# Side-chain replacements in a nanobody designed against Flavobacterium cytochrome b562

Target, cytochrome b562 from Flavobacterium: MKIIKSLFAFATFFAFNTASGLSLTERWPQIKAYHEIITKTFHSSAEGNLNPIKTHSELLLERADALSVENMPEEFRSPKLIESLVVLKKETKTVNELVQQNAGDDEITKALGKLHETFHKIVKMCQNEKK

Starting nanobody (numbered sequentially along the chain): QVQLQESGGGLVQAGGSLRLSCTTSGFTSGFYLDSWFRQAPGEEREFVGAIWWYRTKGDYADSVKGRFTISRDNAKNTFYLQMNSLKTEDTAVYYCARLSFTESGTLEWVWGQGTQVTVSS

Co-folded model of the target and the binder:
């Protein structure tokens, strides 16, 4: 009866392989660093706990700022992926601003959910690229 | 309303240099990413390089790093691709592009029509 939480794995927890045999996180360390924070903060918010995002919003922004077109693996430098990366960086800034302004919990939860959705789209696009 | 137009393409010998220009018009946003992509026949469009409005250093594909440089002249609403030490594998149609907010209020890519670069051995 305590197994249900462990069975709800988000797609963002699964590593995936590329044509080179290396995982996305091995080939793109900056996305791995971002993934670690967004996953923790989003999971907690989905359980009603905003303390992790309130504590780590500046770190999440720092990790977003470290993402660049130049550090993307070359096969991911498509216009759609670049656009989504720019959206991710902008939405991360929005979440941090809301936390710094002591915005209401509903506002922060909504912004973090939108940010997580954008991150999920990036991961899906990376999984769909031919290797 | 918004437009990009490439110029400066042509035929050049391997080892030579060429400078492409991209004139922008109709943009009102101060937020933009100026980029070059290229496409060889039968291949998908490939990223070449990009530069943000607030930076002087661009991001480049590994295959062109050290040989190609993006620059801009804001007074002329123009950005450039300086291509040095050209190789036959650089032969492609080159597209300039800008990622910015347009009149729809969304972040969008706007593309030029393309200019042919042919590098002969």
């Amino acid at each position: 009866m305590k197994i249900i939480k462990s069975l709800f794995a988000f797609a963002t927890f699964f590593a995936f392989n590329t044509a080179s045999g290396l995982s996305l996180t091995e080939r793109w360390p900056q996305i791995k660093a971002y993934h670690e924070i967004i996953t923790k903060t989003f999971h907690s918010s989905a359980e009603g706990n905003l303390n992790p995002i309130k504590t780590h919003s500046e770190l999440l922004l720092e990790r977003a700022d470290a993402l660049s077109v130049e550090n993307m693996p070359e096969e991911f430098r498509s216009p759609k992926l670049i656009e989504s990366l720019v959206v991710l960086k902008k939405e991360t800034k929005t979440v941090n601003e809301l936390v710094q302004q002591n915005a209401g919990d509903d506002e922060i939860t909504k912004a973090l959910g939108k940010l997580h959705e954008t991150f999920h789209k990036i991961v899906k696009m990376c999984q769909n690229e031919k290797k | 309303q918004v437009q990009l137009q490439e110029s400066g393409g042509g035929l050049v010998q391997a080892g030579g240099s060429l400078r492409l220009s991209c004139t922008t018009s109709g943009f009102t946003s101060g937020f933009y990413l100026d980029s070059w992509f290229r496409q060889a026949p039968g291949e998908e469009r490939e990223f070449v390089g990009a530069i943000w409005w607030y930076r002087t250093k661009g991001d480049y594909a590994d295959s062109v790093k050290g040989r190609f440089t993006i620059s801009r002249d804001n007074a002329k609403n123009t950005f450039y691709l300086q291509m040095n030490s050209l190789k036959t594998e650089d032969t492609a149609v080159y597209y300039c592009a800008r990622l910015s907010f347009t009149e729809s209020g969304t972040l969008e890519w706007v593309w030029g029509q393309g200019t042919q670069v042919t590098v002969s051995s």

All structures and outcomes described here were computed rather than measured, from assessments of the predicted binding interface.

## Trial 1: T106I

The CDR3 replacement T106I was expected to leave affinity essentially unchanged. Neither threonine nor isoleucine made lasting contact with the target, so the added hydrophobic surface apparently had no partner. The starting design remained the current lead.

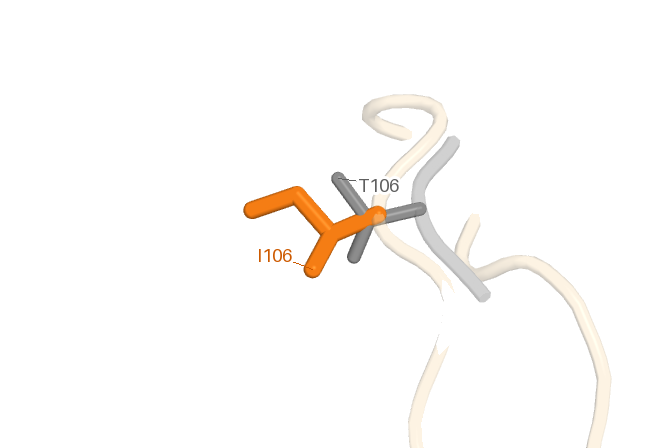
T106I, with the old side chain in gray and the new in orange; target residues, blue in other close-ups, are too distant to be drawn. Each close-up shows one of several predicted models, with close polar atoms joined by dashes; only those that persist from model to model count as bonds in the text.

## Trial 2: W52F

W52F, in CDR2, was expected to enhance affinity and was carried forward. Trp52 had rested against target Val86, whereas Phe52 met both Val86 and Lys89. The smaller ring may have fitted better between the valine and the lysine's aliphatic stem, although binder Glu46 now lay near the similarly charged target Glu74.

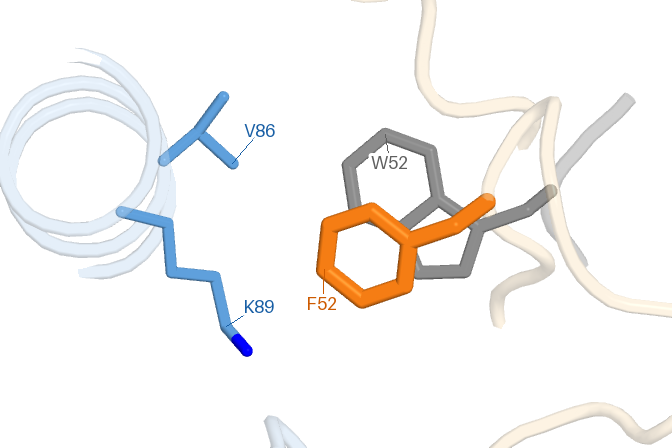
W52F with target Val86 and Lys89.

## Trial 3: L99Y

Expected affinity held steady with L99Y in CDR3, which was not retained. Tyr99 kept leucine's contacts with target Glu83 and Val86 and added Val87. Elsewhere in the binder, Trp109 gained a hydrogen bond to target Glu83, and Leu33 reached target Val86 as Leu107 left it. The rearrangement apparently brought no net benefit.

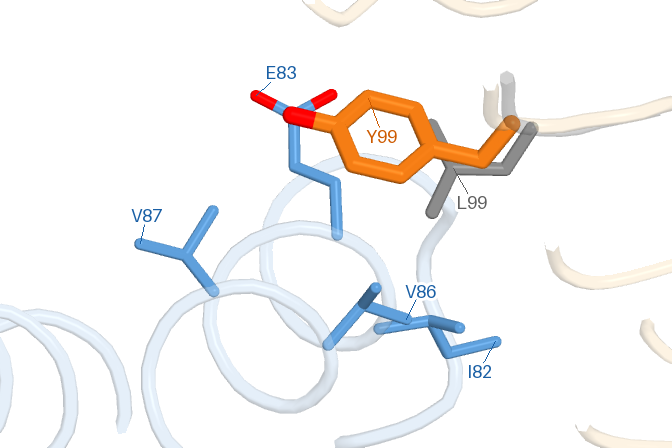
L99Y with target Ile82, Glu83, Val86 and Val87.

## Trial 4: L99D

At the same position, L99D was expected to reduce affinity sharply. Leu99 had lain against target Glu83 and Val86, but the variant could not be placed reliably on the target. A carboxylate would plausibly be repelled by the glutamate and cover the valine poorly.

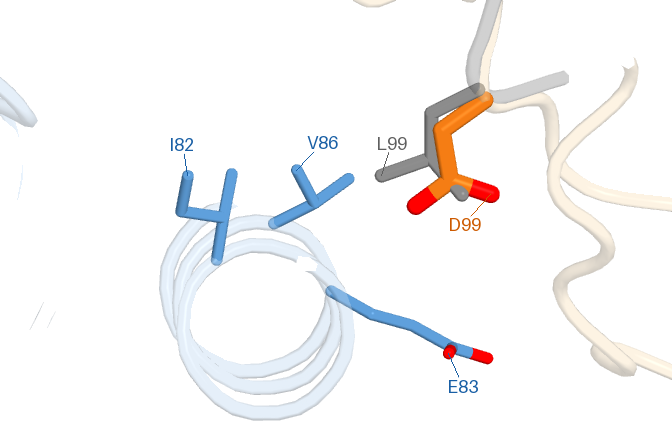
L99D with target Ile82, Glu83 and Val86.

## Trial 5: F52Y

F52Y was expected to reduce affinity, so phenylalanine stayed. Where Phe52 had packed against target Val86 and Lys89, Tyr52 only grazed them. The extra hydroxyl may have kept the ring from settling onto this surface.

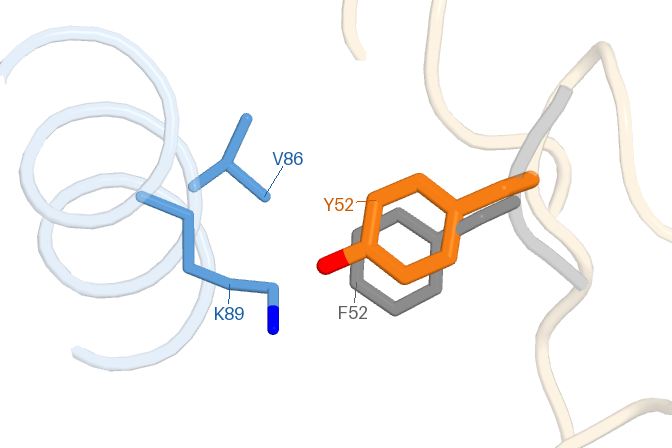
F52Y with target Val86 and Lys89.

## Trial 6: F101W

The CDR3 replacement F101W was expected to enhance affinity, and this variant became the current lead. Both rings lay against target Lys90. No new partner appeared, but the broader indole may have covered more of the lysine's hydrocarbon chain.

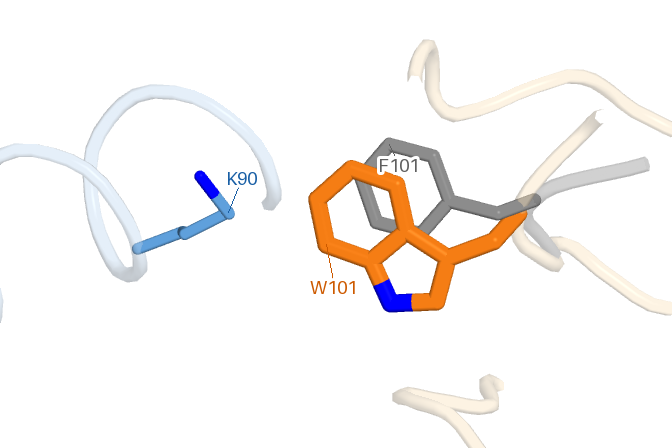
F101W with target Lys90.

## Trial 7: W109L

W109L, also in CDR3, was expected to reduce affinity greatly. Trp109 had hydrogen-bonded to the backbone of target Pro79 and packed against Pro79 and Ile82. Leucine, smaller and without a side-chain donor, merely brushed the proline. New contacts elsewhere, including binder Phe31 with target Lys93, evidently did not compensate.

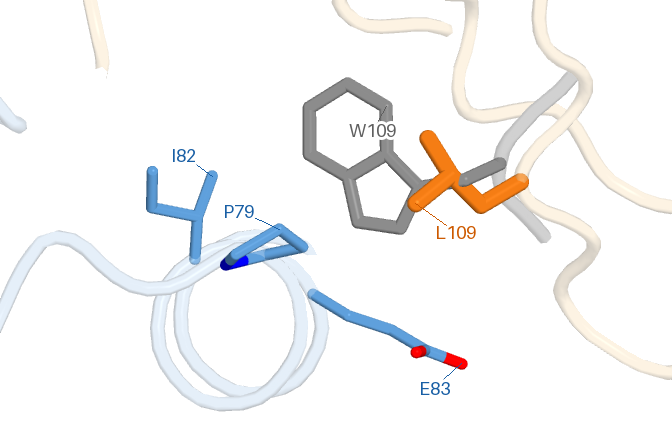
W109L with target Pro79, Ile82 and Glu83.

## Trial 8: D59Q

For D59Q in CDR2, a large reduction in affinity was expected. Asp59 had packed against target Val69 and Glu70 and hydrogen-bonded to their backbone, despite sharing the glutamate's charge. Gln59 kept those bonds but lost the packing on Val69. Binder Phe52 also left target Val69 and Lys89, and binder Tyr54 lost its hydrogen bond to that lysine. Poorer fit seemingly outweighed any relief from repulsion.

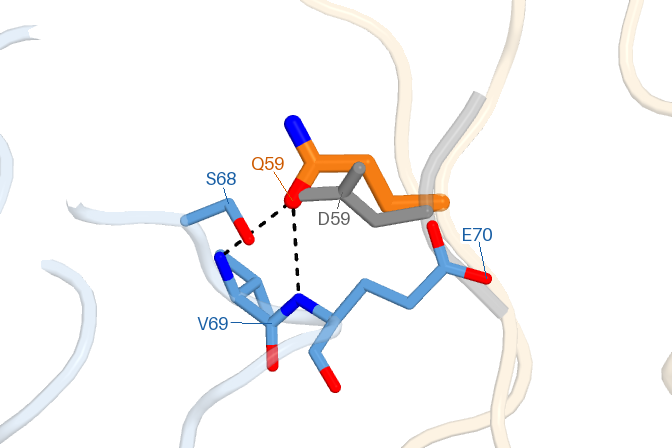
D59Q with target Ser68, Val69 and Glu70.

## Trial 9: F31I

The CDR1 replacement F31I made no appreciable difference to expected affinity and was set aside. Phe31 had touched target Val86 in the starting design but had no persistent contact in the current lead, and Ile31 formed none either.

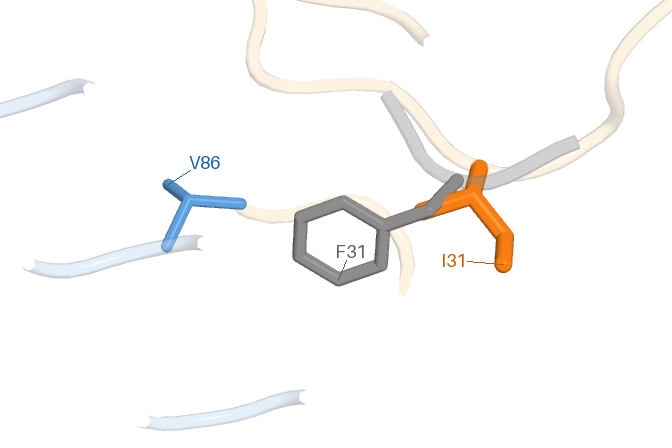
F31I with target Val86.

## Trial 10: G58Y

G58Y, in CDR2, was expected to reduce affinity substantially. Both glycine and tyrosine made only marginal contact with target Glu70. However, binder Phe52 parted from target Val69 and Lys89, and binder Tyr54 no longer bonded to the lysine, suggesting that the bulky ring displaced neighboring parts of CDR2.

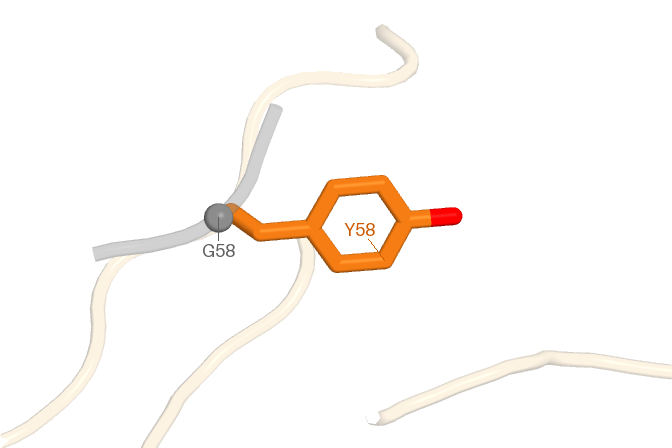
G58Y, with no target residue near enough to be drawn.

## Trial 11: F31W

With F31W, affinity was expected to stay about level, and the current lead was kept. Like phenylalanine, tryptophan found no stable partner on the target, so a larger ring appeared to offer nothing here.

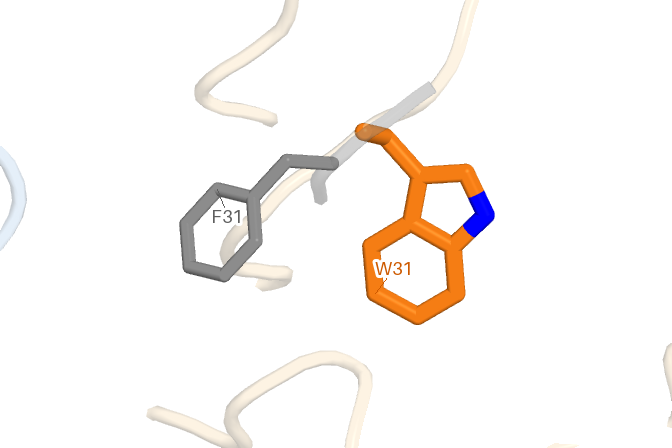
F31W, with the old binder overlaid on the new pose and no target residue near enough to be drawn.

## Trial 12: G58N

G58N was expected to reduce affinity. Like glycine, Asn58 scarcely reached target Glu70, while binder Phe52 and Tyr54 lost their contacts with target Lys89. Together with the larger penalty for tyrosine, this suggested that CDR2 benefited from glycine's small size or backbone freedom.

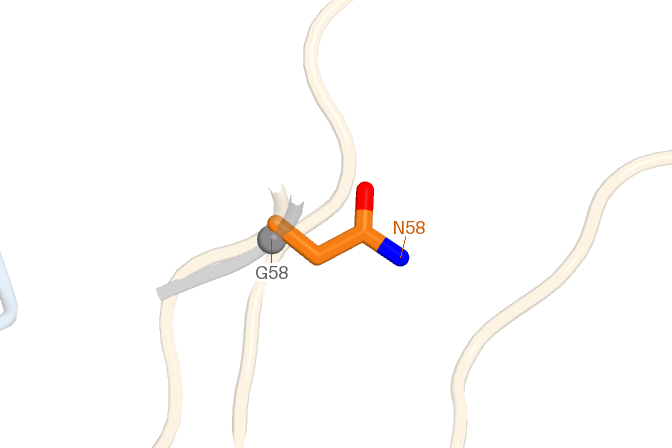
G58N, with no target residue within drawing range.

## Trial 13: D59I

D59I was expected to preserve affinity without improving it, so aspartate stayed. Ile59 gave up the backbone hydrogen bonds to target Val69 and Glu70 but still packed against both. Binder Asp62 gained a backbone hydrogen bond to target Glu74, while binder Tyr60 lost one to target Glu70. Hydrophobic packing may have offset the missing bonds. Binder Phe52 and Tyr54 again lost target Lys89, so that loss alone probably did not explain the earlier penalties.

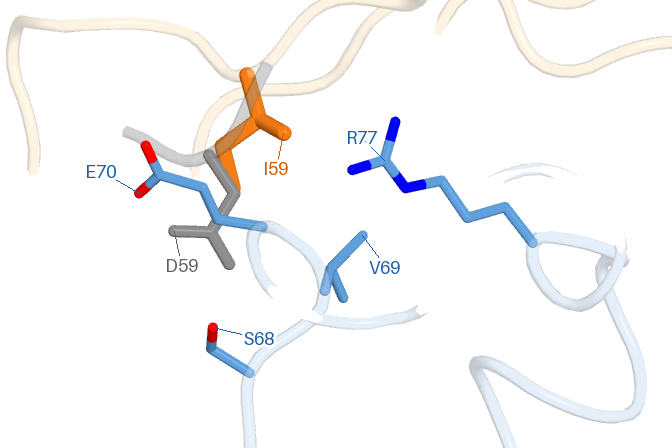
D59I with target Ser68, Val69, Glu70 and Arg77.

## Trial 14: D59N

The replacement D59N was expected to reduce affinity steeply. Asn59 lost aspartate's hydrogen bonds to the target backbone and packed only against Glu70. Binder contacts with target Lys89 were again lost. As with glutamine, but unlike isoleucine, binder positions 52 and 59 both stopped packing against target Val69, pointing to coverage of this valine as the likely distinction.

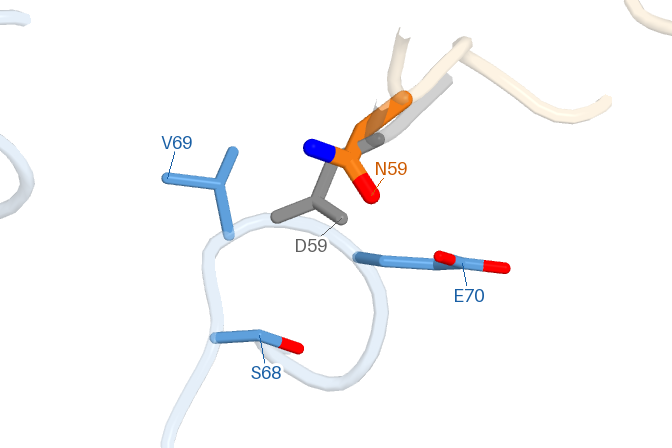
D59N with target Ser68, Val69 and Glu70.

## Trial 15: F31D

F31D was expected to enhance affinity and was incorporated into the current lead. Neither Phe31 nor Asp31 engaged the target consistently. In the binder's CDR2, however, Trp53 now lay against target Val86, and Arg55 hydrogen-bonded to the backbone of target Asp65, though it also approached the positive target Lys89. The benefit was probably indirect, with aspartate favoring a loop arrangement that the hydrophobic residues did not.

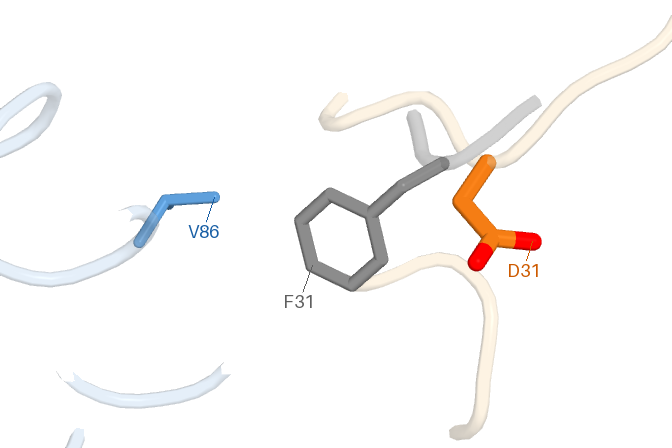
F31D with target Val86.

## Trial 16: F52L

F52L was expected to reduce affinity severely. Phe52 had by now been resting on target Val69 and Lys89, whereas Leu52 only skimmed the lysine. Binder Trp53 lost target Val86, and the hydrogen bonds from binder Tyr54 and Arg55 disappeared. The flat phenyl ring may therefore have supported this whole stretch of CDR2.

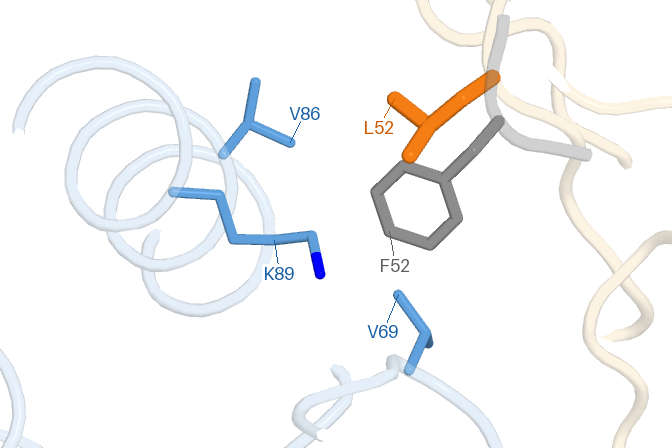
F52L with target Val69, Val86 and Lys89.

## Trial 17: W109L

Repeated with Asp31 present, W109L was again expected to reduce affinity greatly. Tryptophan's hydrogen bond to target Pro79 and its packing on Pro79 and Ile82 gave way to a glancing contact with the proline. Binder Arg55 also lost its bond to target Asp65. The same outcome in both backgrounds supported a direct role for the indole.

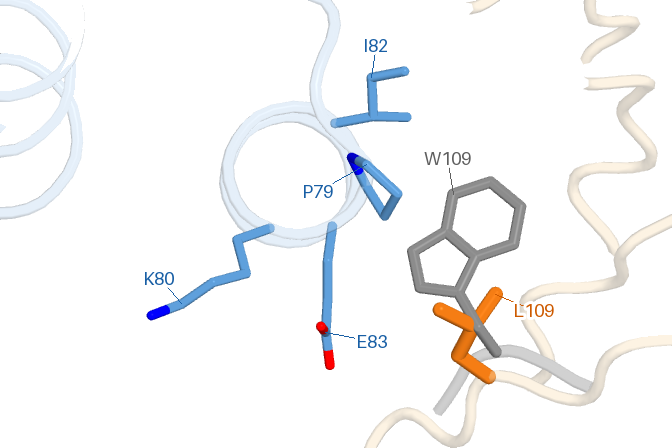
W109L with target Pro79, Lys80, Ile82 and Glu83.

## Trial 18: E103D

E103D, in CDR3, was expected to have little effect on affinity and was not adopted. Neither acid held a contact with the target, so shortening the side chain presumably left the interface undisturbed.

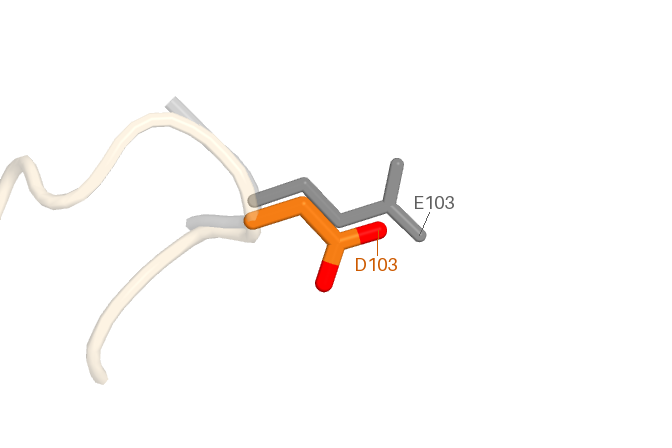
E103D, with no target residue close enough to be shown.

## Final design and target preferences

The best design came from trial 15 and combined W52F, F101W and F31D. Its interface was predicted with confidence, and together these replacements were expected to enhance affinity greatly over the start.

Final nanobody: QVQLQESGGGLVQAGGSLRLSCTTSGFTSGDYLDSWFRQAPGEEREFVGAIFWYRTKGDYADSVKGRFTISRDNAKNTFYLQMNSLKTEDTAVYYCARLSWTESGTLEWVWGQGTQVTVSS

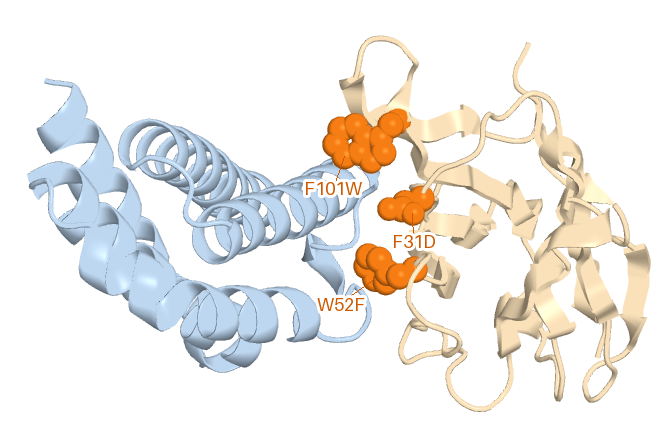
The whole final complex, with the target in pale blue, the binder in pale orange and side chains that differ from the start as orange spheres.

Along the target helix from Pro79 to Lys90, the predictions favored aromatic and aliphatic binder side chains. Trp109 supplied both packing and a hydrogen bond at target Pro79, leucine or tyrosine at position 99 covered target Glu83 and Val86, and tryptophan at 101 suited target Lys90. At position 52, phenylalanine was preferred to tryptophan, tyrosine and leucine.

At the target loop containing Val69 and Glu70, the predictions favored aspartate or isoleucine at binder position 59, both of which packed on the valine, with glycine at 58. Aspartate was preferred at binder position 31, apparently indirectly. Framework residues Phe37, Phe47 and Trp111 added packing, and Lys65 formed a salt bridge with target Glu70, although none of these was varied.

The predictions disfavored leucine in place of the rings at binder positions 52 and 109, aspartate at 99, amides at 59 and added bulk at 58. Extra hydrophobic surface at positions without steady target contact brought no expected gain.